# Refining an antibody against a bacterial tetratricopeptide repeat protein

The target, a bacterial tetratricopeptide repeat protein: MRYNGFMKRLLILLGLLISTAAFSQQFGAQPSPAEMAKATAELKKFERDYKTAKAAYTKAPKNPKARDKFEEAATKYGHASMESPALPAKVKYRQALRIYREVLKINPNNPVAKKESDMMIAIYKQMGRPIPK

The starting Fv, its heavy (HC) and light (LC) chains each numbered sequentially: VH: QVQLQESGPGLVKPSETLSLTCSVSGASNSLAFLIWIRQPAGKGLEWIGRFLDPYLTEYNPSLRSRVTMSVDTSKNQFSLKLTSVTAADTAVYYCAREEVAIRPGELKDYWGQGTLVTVSS VL: DIQMTQSPATLSASVGDRVSITCRASQSVSDYLAWYQQKPGKAPKLLIYKASSLQSGVPSRFSGSGSGSEFTLTISSLQPDDFAIYYCQQQSSDHLTFGQGTKVEIK

Every structure and change in binding here comes from prediction, not measurement.

## HC Y55I, HC V100A and LC S92Y

Problem: The starting design cannot be placed reliably on the target, so its contacts are unknown. Does shrinking HC Tyr55 and Val100 while enlarging LC Ser92 help?

Solution: Predicted affinity falls, and the start remains the baseline. The mutant's pose is also uncertain, so contacts offer no explanation.

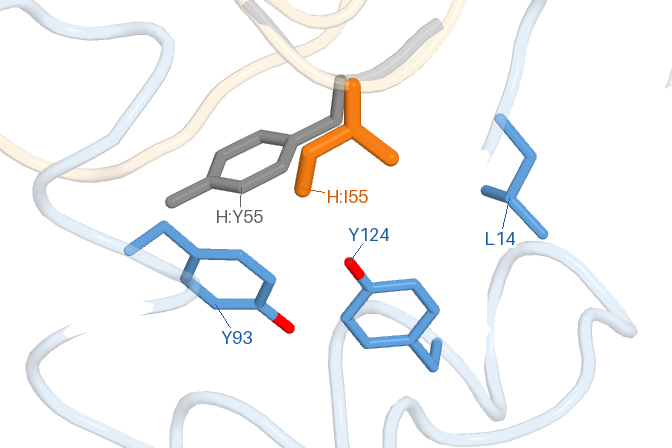
HC Y55I near target Leu14, Tyr93 and Tyr124, with the old binder overlaid on the new pose (old side chain gray, new orange, target blue). Here and below, any dashes link polar atoms that lie close in one sampled model; the discussion ignores those that don't recur across predictions.

## LC D94E

Problem: LC Asp94 has no known partner. What does a longer acid do?

Solution: Predicted binding is essentially unchanged, and the baseline stays. LC Glu94 forms a salt bridge with target Lys90, to no evident benefit.

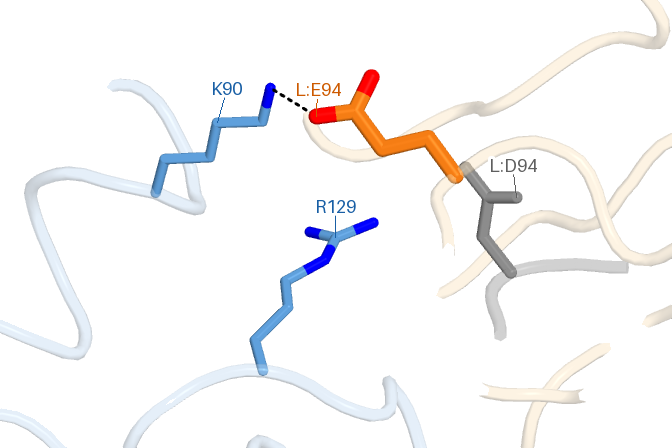
LC D94E with target Lys90 and Arg129.

## HC D53L and LC S92R

Problem: With baseline contacts still unknown, what if HC Asp53 turns hydrophobic and LC Ser92 positive?

Solution: A predicted gain makes this the baseline. HC Leu53 rests against target Phe27, and LC Arg92 hydrogen-bonds to the target's Gly128 backbone. Either the nonpolar packing or the new bond could be responsible.

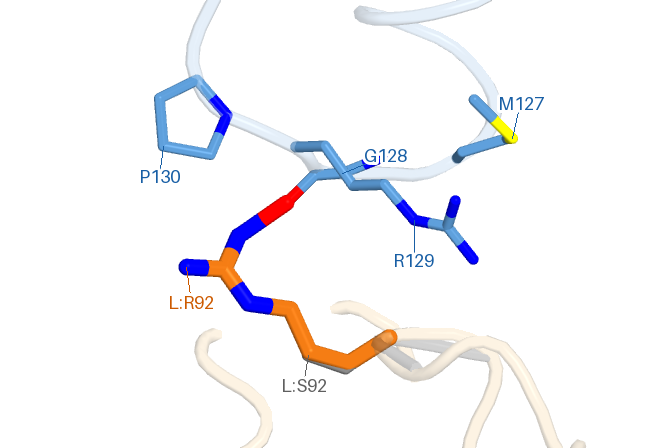
LC S92R with target Met127, Gly128, Arg129 and Pro130, old binder overlaid.

## HC L31G, HC A101F and LC Y32E

Problem: HC Leu31 touches target Met119 and Ile123, and the HC Ala101 backbone bonds to target Gln126. LC Tyr32 bonds to the target's Lys125 backbone and covers Met127 and Gly128. How does replacing all three fare?

Solution: The prediction hardly moves, and the baseline stands. HC Gly31 loses contact and LC Glu32 keeps little, but HC Phe101 meets target Met119 and Ala122, perhaps compensating.

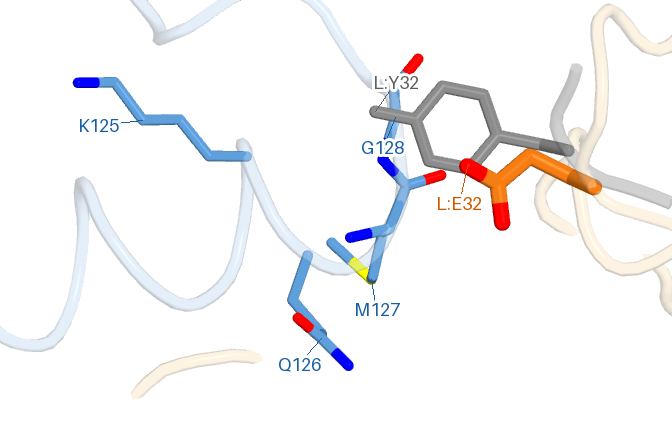
LC Y32E with target Lys125, Gln126, Met127 and Gly128.

## HC L52I

Problem: HC Leu52 lies against target Ile123. Does moving its branch point matter?

Solution: Predicted affinity rises, and the replacement is kept. HC Ile52 has the same partner, so a better fit is plausible, though the contacts do not show why.

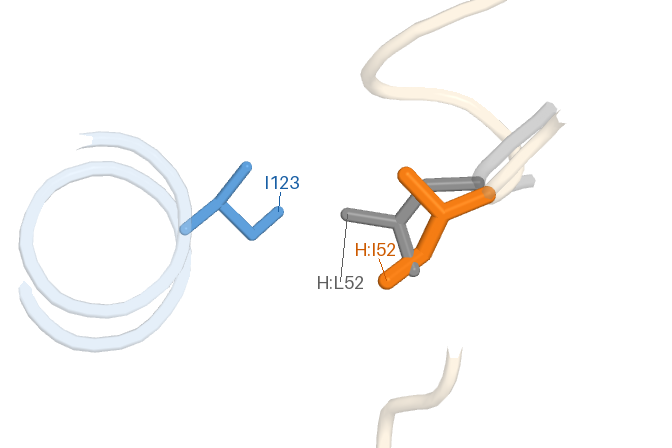
HC L52I with target Ile123.

## HC D109Y and LC D94E

Problem: HC Asp109 has no stable contact, and LC Asp94 grazes target Arg129. What do a ring and a longer acid bring?

Solution: The mutant ties by the score and is set aside. Neither residue gains a partner, although HC Pro54 picks up target Leu13.

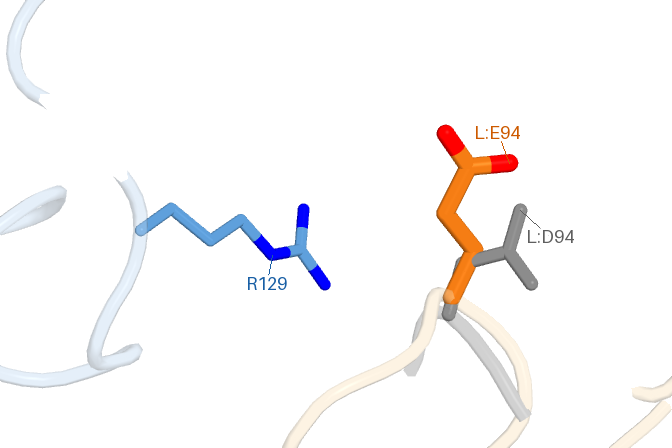
LC D94E with target Arg129.

## HC E58K and Y59V

Problem: HC Glu58 forms a salt bridge with target Arg129, and HC Tyr59 bonds to the target's Gly28 backbone. What follows from reversing the charge and removing the ring?

Solution: A large predicted loss rules the mutant out. Both contacts vanish, even though LC Asp94 now pairs with target Arg129. Lysine probably suits that positive neighbor poorly, but the lost tyrosine may matter too.

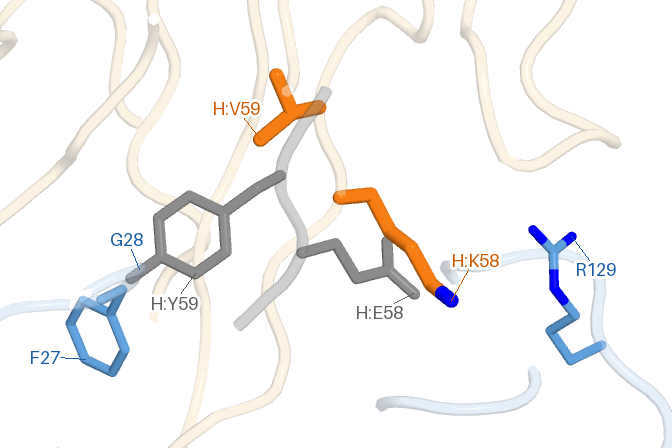
HC Y59V and E58K with target Phe27, Gly28 and Arg129.

## HC D109Y

Problem: HC Asp109 holds nothing on the target. What does tyrosine do here alone?

Solution: Predicted affinity stays level, leaving the baseline in place. HC Tyr109 finds no lasting partner either.

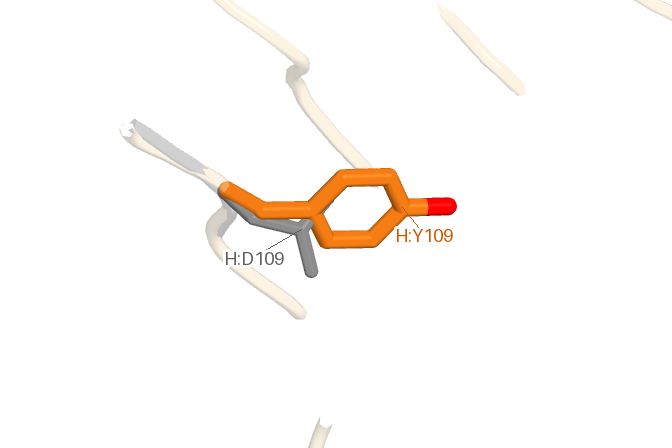
HC D109Y, with no target residue near enough to draw.

## HC L31Y and Y55G

Problem: HC Leu31 touches target Met119 and Ile123, while HC Tyr55 covers both plus Met82 and Met120, and its backbone bonds to target Tyr93. What if the first gains a ring and the second loses its side chain?

Solution: The mutant is superior by the score and becomes the baseline. In a shifted pose, HC Tyr31 adds target Leu14 and Gly15, while HC Gly55 only brushes the surface. HC Ile52 moves to target Met127, and HC Leu53 to target Tyr93. Removing one ring may make room for the other.

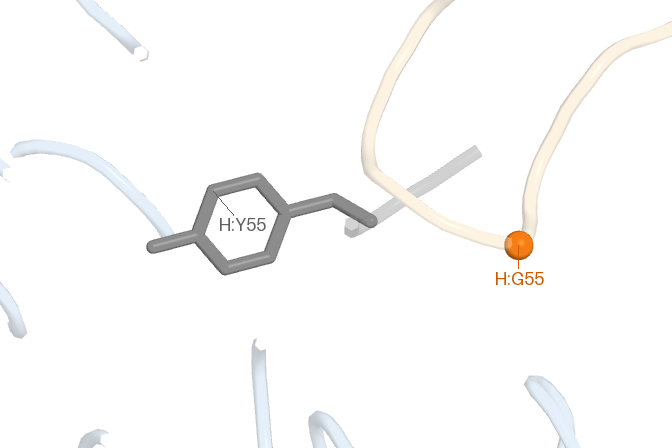
HC Y55G, old binder overlaid, with no target residue near enough to draw.

## HC R103V and L107K

Problem: In CDR-H3, HC Arg103 lacks a stable partner and HC Leu107 skims target Gln126. Does relocating the positive charge matter?

Solution: The predicted result is a draw, so the baseline holds. The pose shifts, with neither new residue engaging the target. Gains elsewhere may offset HC Phe33 leaving target Gln126.

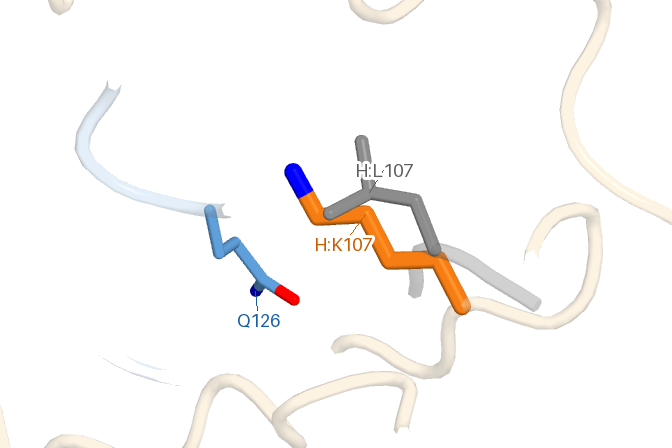
HC L107K with target Gln126.

## HC N29F, R103V and L107K

Problem: HC Asn29 makes no lasting contact. What happens when phenylalanine there joins the previous pair of replacements?

Solution: Predicted affinity rises, and all three carry forward. HC Phe29 has no stable partner, but the pose shifts: HC Tyr31 leaves target Ile123, meets Phe27 and Met82, and hydrogen-bonds to Glu83. Since the pair alone is neutral, HC N29F appears to make the difference, probably indirectly.

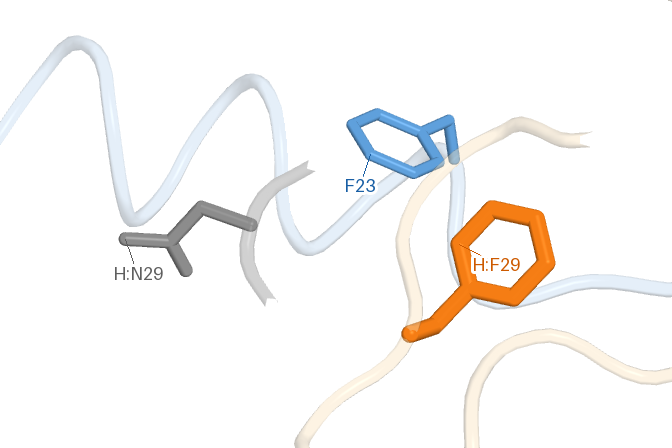
HC N29F with target Phe23, old binder overlaid.

## HC L53P

Problem: HC Leu53 nestles among target Tyr93, Met119 and Ile123. How does proline serve here?

Solution: Predicted affinity falls sharply, so leucine stays. HC Pro53 keeps target Ile123 and makes a backbone bond to Tyr93, but the pose moves and HC Tyr31 loses target Phe27, Met82 and Glu83. The short, rigid residue likely reshapes CDR-H2.

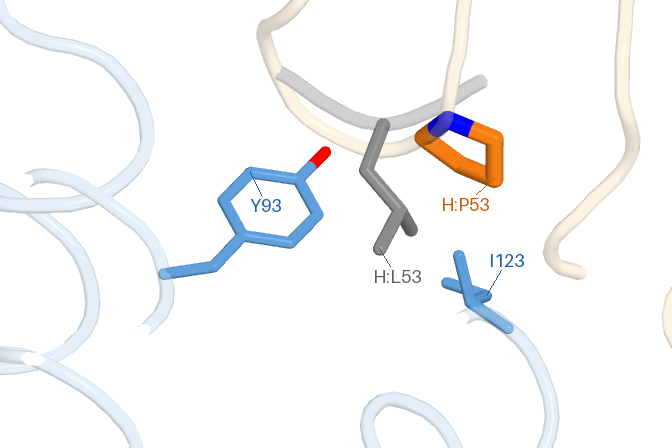
HC L53P with target Tyr93 and Ile123, old binder overlaid.

## HC Y31L and LC V29I

Problem: HC Tyr31 touches target Phe27, Met82 and Met119 and bonds to Glu83, while LC Val29 has no stable contact. What do leucine and isoleucine do in their places?

Solution: The mutant is far inferior by the score and is dropped. HC Leu31 reaches only target Met119 and Ile123, and LC Ile29 stays unengaged. The missing ring and hydroxyl are the likelier cause.

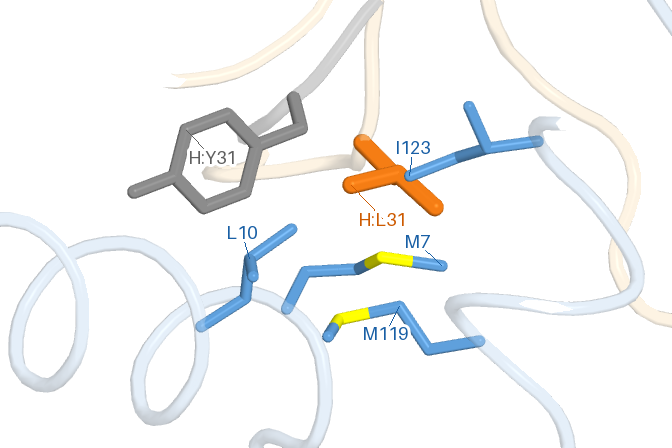
HC Y31L with target Met7, Leu10, Met119 and Ile123, old binder overlaid.

## HC Y31V and L56V

Problem: HC Tyr31 has those same baseline partners, and HC Leu56 rests on target Ala89 and Tyr93. What if both become valine?

Solution: The predicted loss is large, and neither is kept. HC Val56 retains its partners, whereas HC Val31 misses target Phe27, Met82 and Glu83, again suggesting that the tyrosine matters.

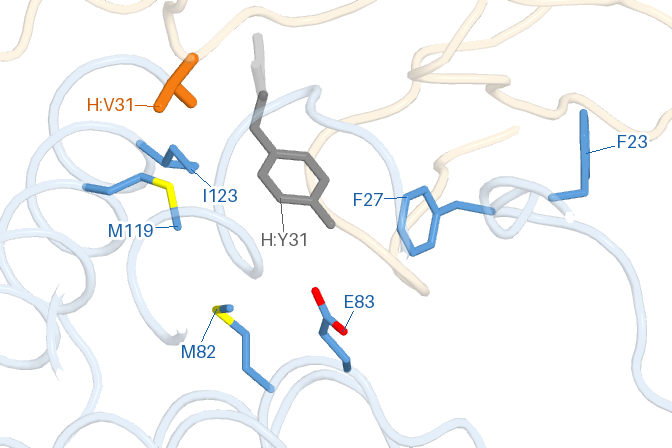
HC Y31V with target Phe23, Phe27, Met82, Glu83, Met119 and Ile123.

## HC F29W, I52F and L53N

Problem: HC Phe29 lacks a stable contact, HC Ile52 touches target Met127, and HC Leu53 meets target Tyr93, Met119 and Ile123. How do two bulkier residues and an amide fare?

Solution: Predicted affinity falls steeply, and the baseline remains. HC Trp29 finds target Lys115 and HC Phe52 finds target Ile123, but HC Asn53 disengages. The shifted pose also pulls HC Tyr31 off target Phe27, Met82 and Glu83. An amide may suit the hydrophobic patch poorly, though its effect is not isolated.

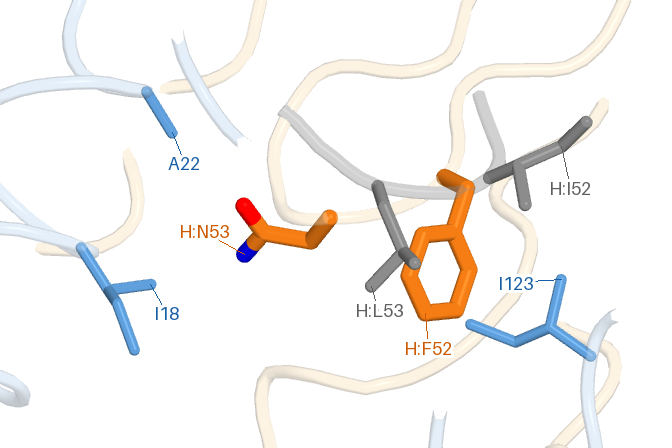
HC L53N and I52F with target Ile18, Ala22 and Ile123, old binder overlaid.

## HC F33L, A101I and D109Y

Problem: HC Phe33 touches target Ile123, Gln126 and Met127, the HC Ala101 backbone bonds to target Gln126, and HC Asp109 is unengaged. What comes of replacing them together?

Solution: The result is a predicted gain and a new baseline. HC Leu33 makes only light contact, HC Ile101 keeps the backbone bond, and HC Tyr109 stays unengaged. The HC Glu99 backbone regains a bond to target Gln126, perhaps because the smaller leucine lets CDR-H3 settle. No single replacement can take the credit.

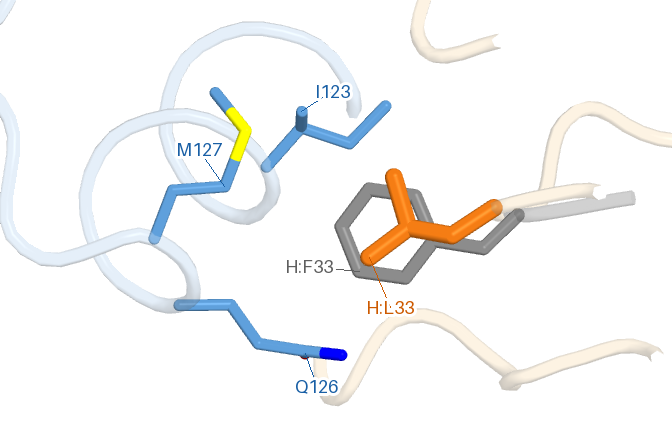
HC F33L with target Ile123, Gln126 and Met127.

## HC Y31L and G55Y

Problem: HC Tyr31 holds target Phe27, Met82, Glu83 and Met119, while HC Gly55 grazes target Ala89. What does restoring both starting residues do?

Solution: It brings a large predicted loss, and the mutant is discarded. HC Leu31 keeps only target Met119. HC Tyr55 takes over target Phe27 and Glu83, but HC Leu53 loses target Tyr93, Met119 and Ile123, suggesting that the restored ring displaces it.

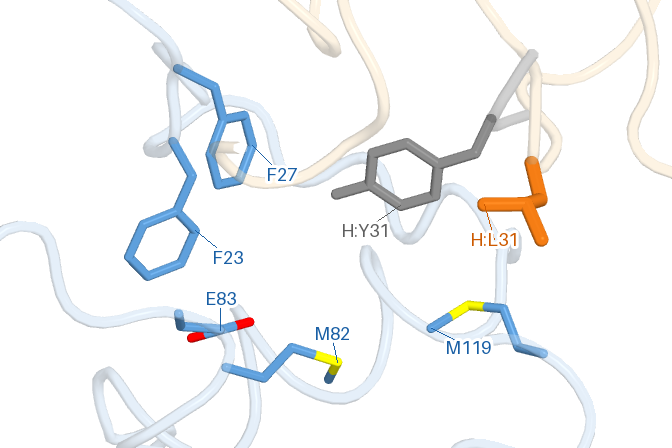
HC Y31L with target Phe23, Phe27, Met82, Glu83 and Met119.

## The final design

The best design is the HC F33L, A101I and D109Y mutant, far superior to the start by the score and with a confidently modelled interface. It inherits HC N29F, L31Y, L52I, D53L, Y55G, R103V and L107K, plus LC S92R.

Its sequence: VH: QVQLQESGPGLVKPSETLSLTCSVSGASFSYALLIWIRQPAGKGLEWIGRFILPGLTEYNPSLRSRVTMSVDTSKNQFSLKLTSVTAADTAVYYCAREEVIIVPGEKKYYWGQGTLVTVSS VL: DIQMTQSPATLSASVGDRVSITCRASQSVSDYLAWYQQKPGKAPKLLIYKASSLQSGVPSRFSGSGSGSEFTLTISSLQPDDFAIYYCQQQRSDHLTFGQGTKVEIK

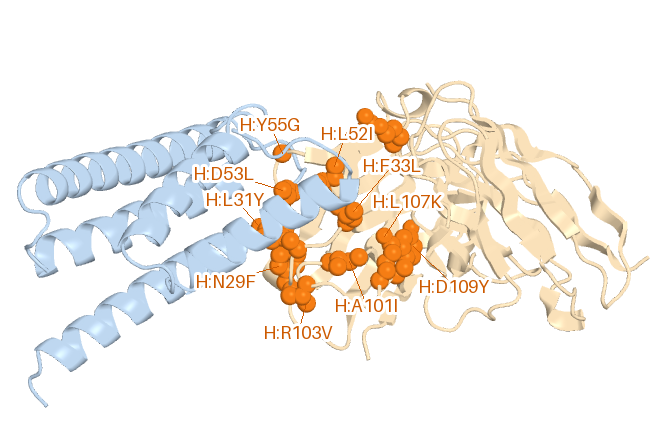
The final complex, target pale blue and binder pale orange, with side chains that differ from the start as orange spheres.

## What this target wants

The predictions favor hydrophobic packing by CDR-H1 and CDR-H2. Tyrosine at HC 31 offers a ring to target Phe27, Met82 and Met119 and a hydrogen bond to Glu83. Leucine at HC 53 fits target Tyr93, Met119 and Ile123, with isoleucine at HC 52 on target Met127 and a compact glycine at HC 55.

They also favor polar support: an acid at HC 58 for target Arg129, and hydrogen bonds from CDR-H3 to target Gln126. Framework residues HC Val71 and Thr73 pair with the target backbone at Phe27 and Gln25, though neither is varied here.

Mutants that remove HC Tyr31, put proline or asparagine at HC 53, or reverse the HC 58 charge while removing HC Tyr59 all show large predicted losses, making these the changes to avoid.